The surface this nanobody covers is mostly loop, with exposed hydrophobic side chains, a few strand residues and an acidic C-terminal tail. It belongs to the target, a cyanophage baseplate Pam3 plug gp18 domain-containing protein, of which the sequence may be one domain.

Target: MIYITVPDENDSLSQITINETDYNIRFTYNECYDYWSFGLYNSDEEPVVAMTRIVPNFPLFHFYSGGSLPDGVFGCISDTEKVGREAFNEGTAEFVFIPSDEMDE

Starting nanobody: QVQLQESGGGLVQPGGSLRLSCAASGSIDGNFNMGWYRQDPGKGRELVALIFGDGKKVYAGSVKGRFTISRDNAKNTVYLEMSSLKPEDTAVYYCNAKRMETDDDVEQFWGQGTQVTVSS

Predicted complex (target, then binder):
């Protein structure tokens, strides 16, 4: 399981490497409706995962578009049903990627 | 509406085994991810194991190789087989059901918890 840092910013773009492939991951926080979203882009800046609301569930991949998908699932582990602005900073929520080879059967 | 009922917790010596059961009172189908979480007093809930609607399983590193999650859709029941139990496994264990969705409409249900105590 890969734990992904969510920057303490309302809109951020970071580089991540999954299975030796580089991606850009965008995190946004919506102050009006109190939710986080993420999106994933390949090295050619093509969207791989469209901006998707982060809820405490698996998988978070409903709206994929263009490019190569990473082999696994994104998800959010949370103590609560709401992932608020400080949830990742406080450690009450974790944003993760689970590679397919870490999933049994 | 789904209601979850855990059972099978108790007191056990180190190295012992327990089987937890989580019975659902509503329809649980392949659109639900099921899981076991555990909580120490004063701490957040820690993921123990997940079983996805397609049958794929994920374990926390601390329990991999010792615990096994399974589901019986015919009985609407999820199991956690725990073996080689350690004092560190002492916690309240909660069953969870989440509908597999990627939008803002998350449907989630928790059980009441069952205590597992590993002590000599």
């Amino acid at each position: 399981m890969i734990y992904i840092t969510v920057p303490d910013e309302n809109d951020s773009l970071s580089q991540i490497t999954i299975n030796e492939t580089d991606y850009n991951i965008r995190f946004t926080y919506n102050e009006c409706y109190d939710y986080w979203s993420f999106g994933l882009y390949n090295s050619d800046e093509e969207p791989v995962v469209a901006m998707t609301r982060i809820v405490p569930n698996f998988p978070l991949f409903h709206f994929y578009s263009g490019g190569s998908l990473p082999d696994g699932v994104f998800g959010c582990i949370s103590d609560t049903e709401k992932v608020g602005r400080e949830a990742f900073n406080e450690g009450t929520a974790e944003f993760v990627f689970i590679p397919s080879d870490e999933m049994d059967e | 509406q789904v209601q979850l009922q855990e059972s099978g917790g108790g007191l056990v010596q180190p190295g012992g085994s327990l089987r937890l059961s989580c019975a659902a009172s509503g329809s649980i189908d392949g659109n639900f991810n099921m899981g076991w979480y555990r909580q120490d007093p004063g701490k957040g809930r820690e993921l123990v194991a997940l079983i996805f609607g397609d049958g794929k399983k994920v374990y926390a590193g601390s329990v991999k190789g010792r615990f096994t999650i399974s589901r019986d859709n015919a009985k609407n029941t999820v199991y956690l087989e725990m073996s080689s139990l350690k004092p560190e496994d002492t916690a309240v264990y909660y069953c969870n059901a989440k509908r597999m969705e990627t939008d803002d409409d998350v449907e989630q249900f928790w059980g009441q918890g069952t205590q597992v105590t590993v002590s000599s």

All structures and binding outcomes here are computed, and none has been measured. Numbering runs sequentially along each chain rather than following an antibody scheme. Every substitution is in the nanobody, and each step modifies the running best, initially the starting design.

## Step 1

Q: What do p.Val58Met in CDR2 and p.Gln108His in CDR3 do?

A: The pair is predicted to be severely damaging and is dropped. Val58 lies against target Ile98 and Met103, and Gln108 against target Glu81. The variant cannot be placed reliably, so its contacts are unknown, but the longer methionine may crowd a site that suits valine.

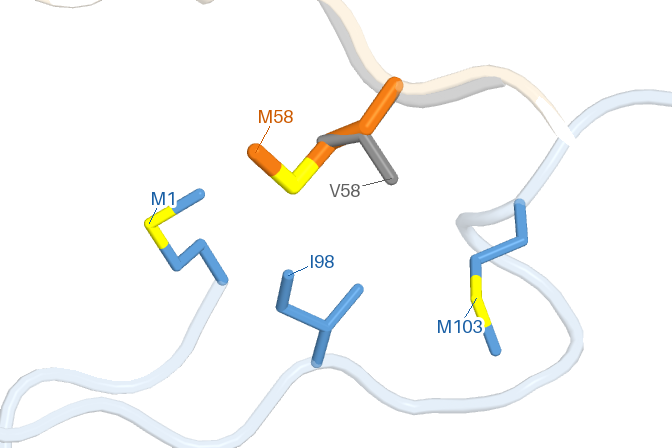
p.Val58Met is overlaid on the earlier pose by target Met1, Ile98 and Met103, with the old side chain gray, the new orange and target residues blue. Only one of the repeated predictions is pictured each time, with dashes for its possible hydrogen bonds; a bond that most other predictions lack is treated as absent in the text.

## Step 2

Q: How does the design fare with p.Asn33Phe in CDR1 and p.Asp104Ala in CDR3?

A: The predicted effect is strongly negative, and neither is kept. Asn33 hydrogen-bonds to the backbone of target Phe58, while Asp104 forms a salt bridge with target Arg53. Neither new side chain can make those bonds, though without a dependable model the cause stays open.

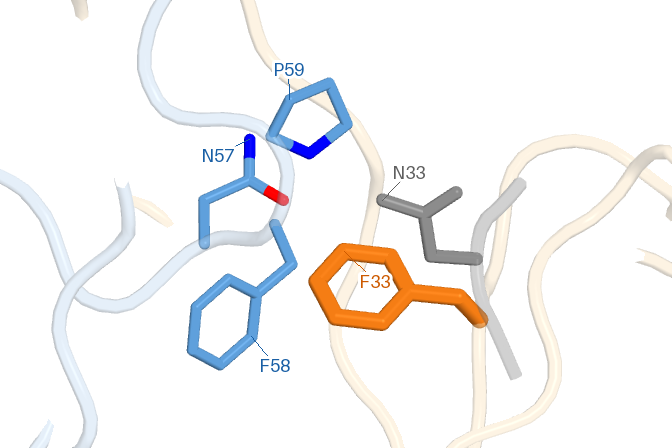
p.Asn33Phe is shown with target Asn57, Phe58 and Pro59.

## Step 3

Q: What follows from p.Leu50Phe in CDR2 with p.Thr102Val in CDR3?

A: They are predicted to destabilize the complex greatly and are discarded. Leu50 rests on target Phe58 and Thr102 on target Leu60. Both replacements are hydrophobic, like these partners, yet no clear binding arrangement emerges. Shape may matter as much as greasiness.

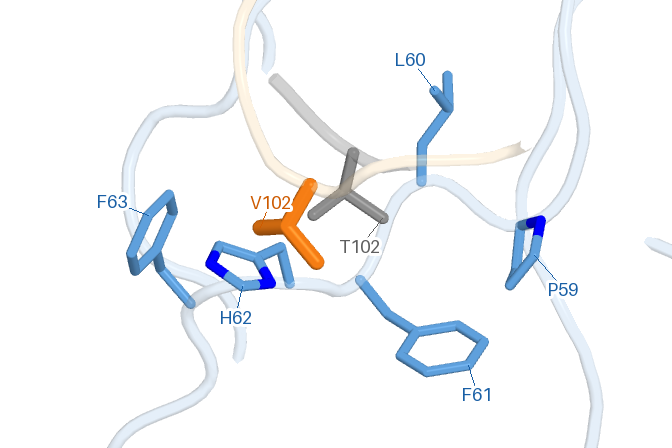
p.Thr102Val is overlaid on the earlier pose near target Pro59, Leu60 and Phe61.

## Step 4

Q: What about p.Asn33Asp in CDR1, p.Lys57His in CDR2 and p.Glu101Ser in CDR3?

A: This trio is predicted to be very damaging and is set aside. Asn33 bonds to the target's Phe58 backbone, and Glu101 grazes target Asn57. Lys57 pairs backbones with target Asp104 and forms a salt bridge with target Glu105. The variant's position is uncertain, but mostly neutral histidine would probably weaken that charge pairing.

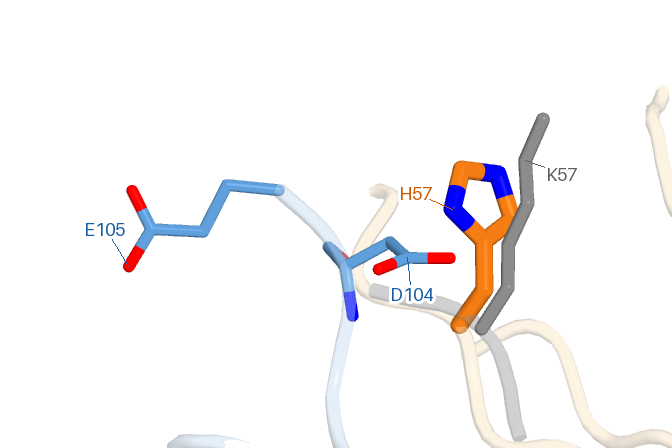
p.Lys57His appears beside target Asp104 and Glu105.

## Step 5

Q: How do p.Tyr59Ile in CDR2 and p.Thr102Leu in CDR3 compare?

A: Their predicted effect is negative, so the starting design stays. Tyr59 only brushes target Asp104, and Thr102 meets target Leu60. The variant has no trustworthy placement. As in step 3, making position 102 more hydrophobic brings no evident reward, although its partner substitution could be responsible.

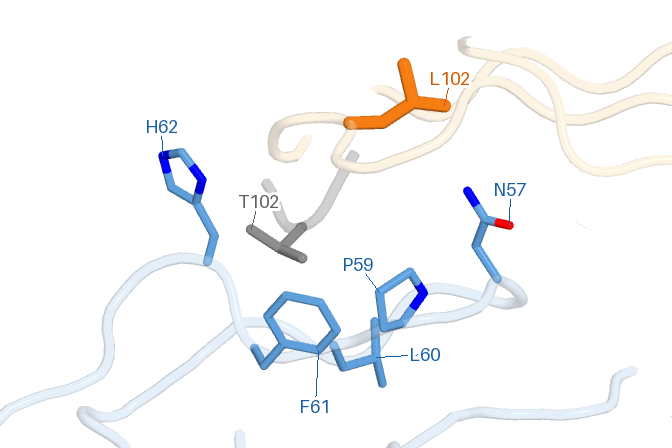
p.Thr102Leu is overlaid on the earlier pose near target Pro59, Leu60 and His62.

## Step 6

Q: What happens with p.Leu50Ile and p.Tyr59His, both in CDR2?

A: The combination is predicted to destabilize the complex and is not retained. Leu50 sits against target Phe58, and Tyr59 skims target Asp104. The new contacts cannot be established. Isoleucine branches closer to the backbone than leucine and might fit the target's ring less well.

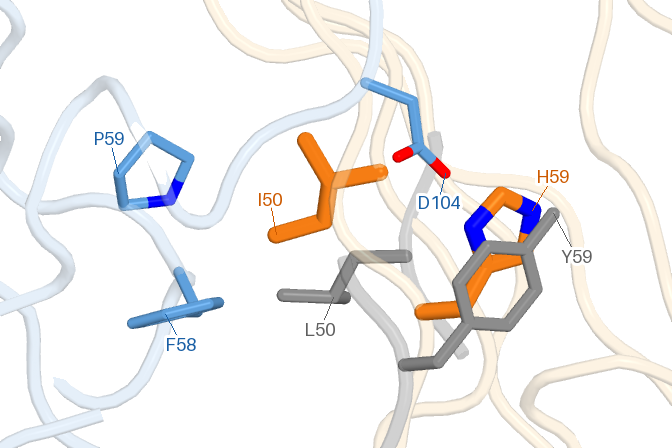
p.Leu50Ile and p.Tyr59His are drawn with target Phe58, Pro59 and Asp104.

## Step 7

Q: What is the effect of p.Lys56Tyr in CDR2 with p.Arg99Ser in CDR3?

A: A large negative effect is predicted, and both are dropped. Lys56 lies along target Met103, and the backbone of Arg99 bonds to target Asn57. The modelled variant finds no convincing seat. Removing two positive charges may be costly against such an acidic target.

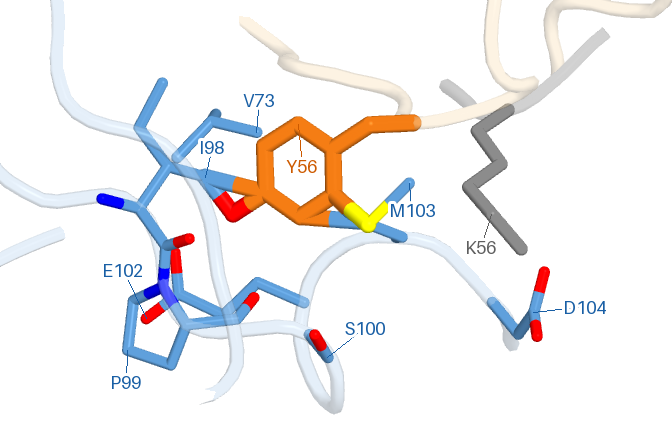
p.Lys56Tyr is shown near target Glu102, Met103 and Asp104.

## Step 8

Q: What do p.Phe52Met and p.Val58Ala in CDR2 do alongside p.Met100Glu in CDR3?

A: Together they are predicted to be advantageous, and all three enter the running best. Phe52 contacts target Phe58 and Met103, whereas Met52 only grazes target Pro59 and Val73. Ala58 keeps target Ile98 but loses Met103. Glu100 rests on target Pro59, where Met100 merely brushes target Asn57 and Phe58.

The nanobody also shifts. Framework Tyr37 gains a hydrogen bond to target Asn57 and Leu47 reaches target Phe58, while Asn33, Lys98 and Gln108 each lose a contact. Slimmer CDR2 side chains may permit this reseating, but no substitution is isolated.

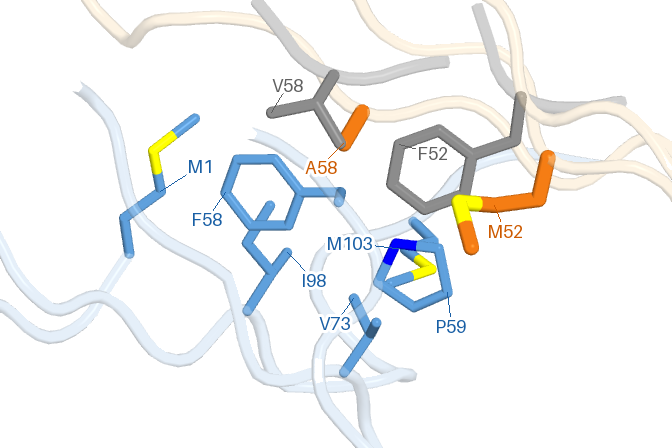
p.Val58Ala and p.Phe52Met appear with target Phe58, Pro59, Ile98 and Met103.

## Step 9

Q: How do p.Met52Gly, p.Ala58Pro and p.Tyr59Arg, all in CDR2, fare?

A: They are predicted to be highly damaging, leaving the step 8 design in place. Met52 lightly meets target Pro59 and Val73, Ala58 contacts target Ile98, and Tyr59 skims target Met1 and Asp104. No reliable complex results. Glycine loosens a backbone and proline constrains it, so CDR2 may lose its shape.

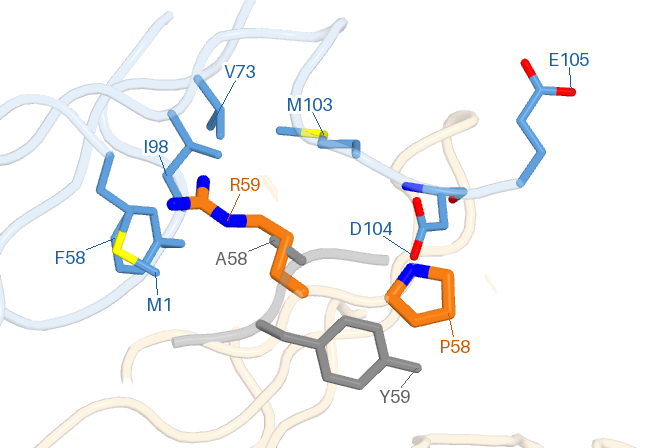
p.Tyr59Arg and p.Ala58Pro are overlaid on the earlier pose near target Met1, Ile98 and Asp104.

## Step 10

Q: What comes of p.Asp104Gly and p.Glu107Ser in CDR3?

A: The pair is predicted to stabilize the complex and is carried forward. Asp104, by now only grazing target Arg53, gives way to a glycine whose backbone hydrogen-bonds to it. Glu107 has no steady partner, while Ser107 brushes target Glu81. Added flexibility and less negative charge could both help.

The nanobody moves again, and Asn33 bonds to target Asn57 and the Phe58 backbone. Tyr37 trades target Asn57 for Ile77, and framework Arg45 loses a backbone bond to target Asp79.

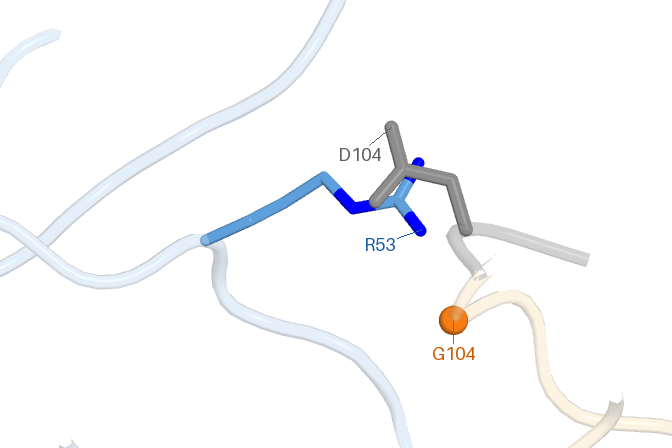
p.Asp104Gly is shown by target Arg53, with the old binder overlaid on the new pose.

## Step 11

Q: What results from p.Leu50Ile and p.Lys56Arg in CDR2 plus p.Gly104Ala in CDR3?

A: The predicted effect is negative, and the step 10 design stands. Ile50 keeps leucine's contact with target Phe58. Arg56 lies against target Met103, where Lys56 just reaches target Asp104. Ala104 touches target Arg53 but lacks glycine's backbone bond.

In the framework, Leu47 replaces Tyr37 on target Ile77 but loses its backbone bond to target Tyr3, and Arg45 loses a salt bridge with target Asp79. The lost polar contacts may outweigh the added packing.

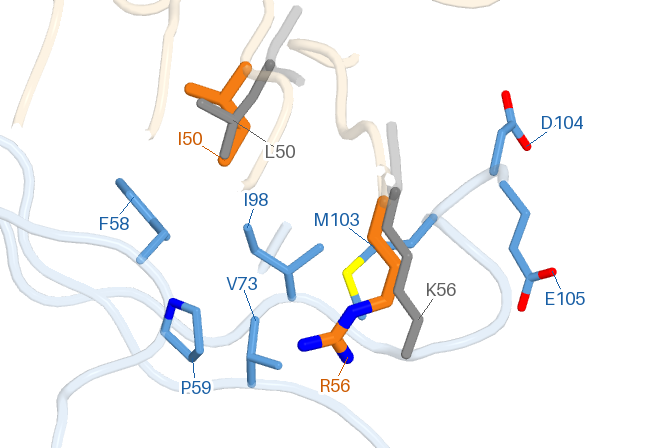
p.Lys56Arg and p.Leu50Ile are drawn with target Phe58, Met103 and Asp104.

## Step 12

Q: How does the design respond to p.Lys98Asn and p.Asp103Ala in CDR3?

A: A positive effect is predicted, and both join the running best. Asn98 touches target Pro56 and Asn57 more lightly than lysine does, and Ala103 gives up aspartate's faint contact with target Arg53.

The gains lie elsewhere: Glu100 bonds to target Asn57 and Gln108 settles on target Pro56. Meanwhile, Asp105 loses its salt bridge with target Arg53 and Val106 leaves target Asn57. Smaller residues may let CDR3 resettle, but this exchange does not clearly explain the benefit.

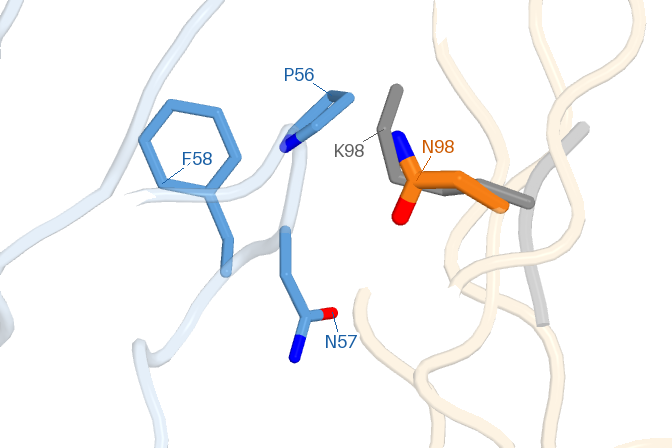
p.Lys98Asn appears with target Pro56, Asn57 and Phe58.

## Step 13

Q: What do p.Asn33Arg in CDR1 and p.Lys57Arg in CDR2 bring?

A: They are predicted to destabilize the complex sharply and are discarded. Arg33 loses asparagine's hydrogen bonds to target Asn57 and Phe58 and hardly reaches either. Arg57 preserves the backbone pairing with target Asp104 and adds a bond to the target's Glu105 backbone. Position 33 therefore seems the likelier culprit.

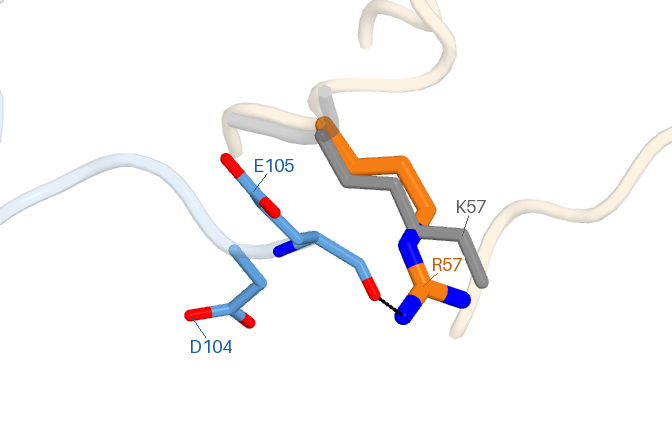
p.Lys57Arg is shown beside target Asp104 and Glu105.

## Step 14

Q: What happens with p.Lys56Ile and p.Tyr59Val in CDR2?

A: The pair is predicted to be severely damaging, so the step 12 design remains. Lys56 lies against target Glu105, and Tyr59 grazes target Met1, Glu102 and Asp104. The variant cannot be positioned with certainty. Two branched hydrophobic residues are plausibly poor neighbors for the acidic tail.

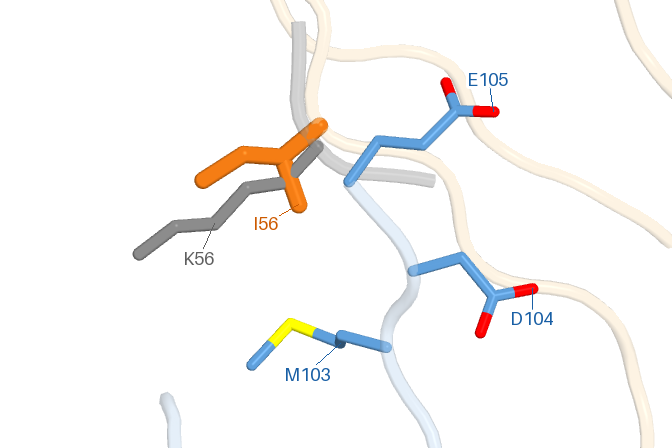
p.Lys56Ile is overlaid on the earlier pose by target Met103, Asp104 and Glu105.

## Step 15

Q: What is the effect of p.Asn33Leu in CDR1 with p.Ala58Val in CDR2?

A: This pair is predicted to be advantageous and becomes part of the running best. Leu33 replaces hydrogen bonds with close packing against target Asn57 and Phe58. Val58, the starting residue, regains target Met103 while holding Ile98. Fuller hydrophobic coverage may account for the gain.

Elsewhere, Leu47 reaches target Ile77, Asp105 recovers its salt bridge with target Arg53, and Gln108 bonds to the target's Thr80 backbone. Polar links from Arg45, Leu47 and Glu100 to target Asp79, Tyr3 and Asn57, respectively, disappear.

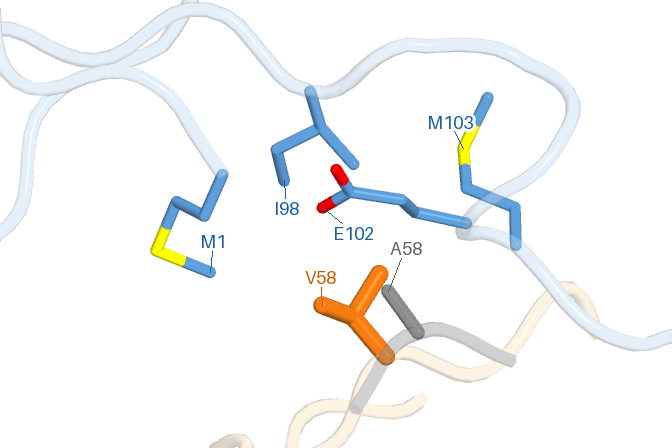
p.Ala58Val is drawn with target Met1, Ile98 and Met103.

## Step 16

Q: How do p.Leu33Ala in CDR1 and p.Tyr59Arg in CDR2 compare?

A: Their predicted effect is strongly negative, and neither is kept. Ala33 loses leucine's hold on target Asn57 and Phe58. Arg59 turns a faint contact with target Asp104 into a salt bridge, but the nanobody shifts and sheds the Leu47, Asp105 and Gln108 contacts just gained. An exposed charge pair apparently cannot compensate.

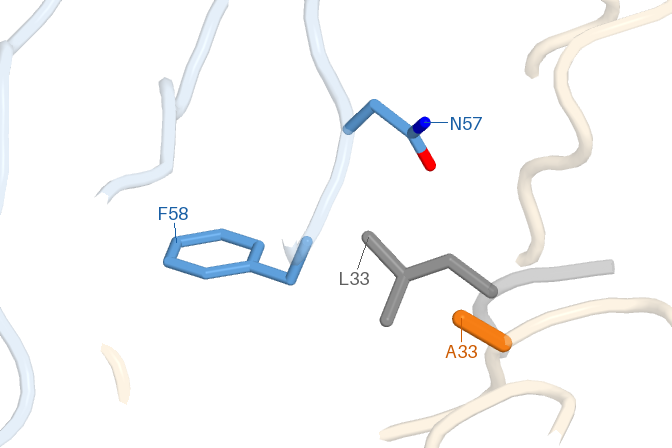
p.Leu33Ala appears with target Asn57 and Phe58.

## Step 17

Q: What follows from p.Lys56Gly in CDR2 and p.Gln108Gly in CDR3?

A: Both are dropped, as the pair is predicted to be highly damaging. Lys56 now lies along target Met103 and forms a salt bridge with target Glu105. Gln108 bonds to the backbones of target Ser78, Thr80 and Glu81. Glycine offers none of these side-chain interactions, which may be why no credible arrangement is found.

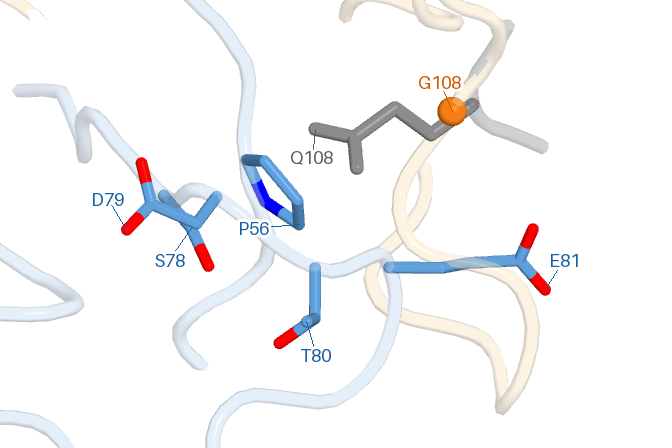
p.Gln108Gly is overlaid on the earlier pose near target Ser78, Thr80 and Glu81.

## Step 18

Q: What about p.Leu33Ile in CDR1 with p.Gly55Ser in CDR2?

A: They are predicted to destabilize the complex, and the step 15 design stays. Ile33 keeps target Phe58 but loses Asn57. Ser55, like glycine, only skims target Asp104 and Glu105. Leucine's shape may fit better, although serine could also strain the loop.

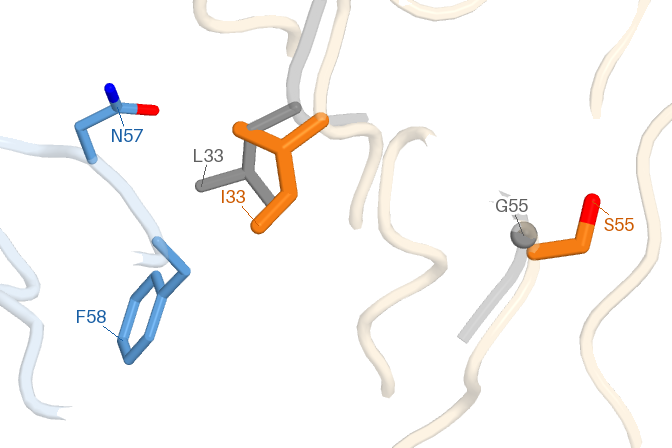
p.Leu33Ile and p.Gly55Ser are shown with target Asn57 and Phe58.

## Step 19

Q: How do p.Met52Trp and p.Lys56Met in CDR2 fare?

A: A large negative effect is predicted, and they are not adopted. Trp52 keeps methionine's contacts with target Phe58 and Met103 and adds a bond to that phenylalanine's backbone. Met56 retains target Met103 but loses Glu105 and the salt bridge. Gln108 also loses target Thr80 and a bond to the Glu81 backbone. Either the missing charge or the bulky ring could be responsible.

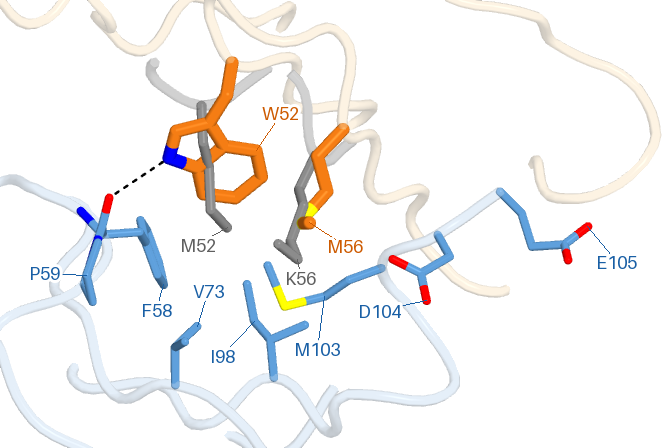
p.Met52Trp and p.Lys56Met are drawn with target Phe58, Met103 and Glu105.

## The resulting design

The step 15 design is the best overall, predicted to bind far better than the start, with a confidently modelled interface. It carries p.Asn33Leu, p.Phe52Met, p.Lys98Asn, p.Met100Glu, p.Asp103Ala, p.Asp104Gly and p.Glu107Ser.

Final nanobody: QVQLQESGGGLVQPGGSLRLSCAASGSIDGNFLMGWYRQDPGKGRELVALIMGDGKKVYAGSVKGRFTISRDNAKNTVYLEMSSLKPEDTAVYYCNANREETAGDVSQFWGQGTQVTVSS

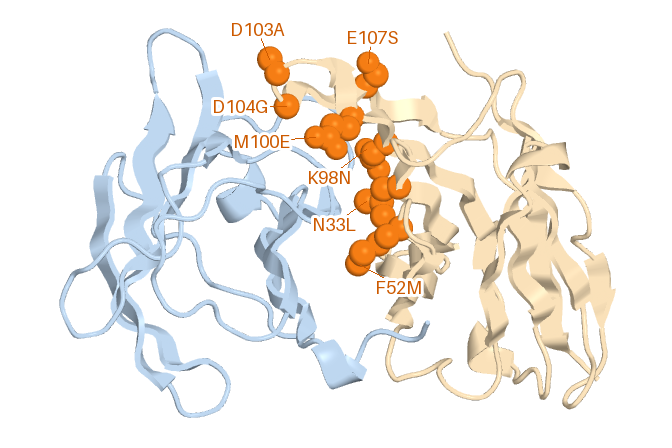
The whole final complex shows the target in pale blue and the binder in pale orange, with side chains that differ from the start as orange spheres.

## What this target wants

The predictions favor medium-sized hydrophobic side chains at the center. Nanobody Leu33, Leu50 and Met52 surround target Phe58, Val58 covers target Ile98 and Met103, and framework Tyr37 and Leu47 meet target Ile77. In CDR3, Asn98 and Val106 lie against target Pro56.

Around this core, they favor well-placed polar partners. Nanobody Lys56 pairs with target Glu105, the Lys57 backbone with target Asp104, and Asp105 with target Arg53. Gln108 and framework Trp110 bond to the backbone of the target loop around Asp79 and Thr80. Small, uncharged residues appear to suit nanobody positions 103, 104 and 107.

Because substitutions always come in groups, the cautions are inferences. The predictions argue against replacing nanobody Lys56, Gln108, Leu50 or even the lightly engaged Tyr59, against charged, aromatic or tiny residues at position 33, and against methionine or proline at 58. They also disfavor gaining one new bond at the cost of contacts elsewhere.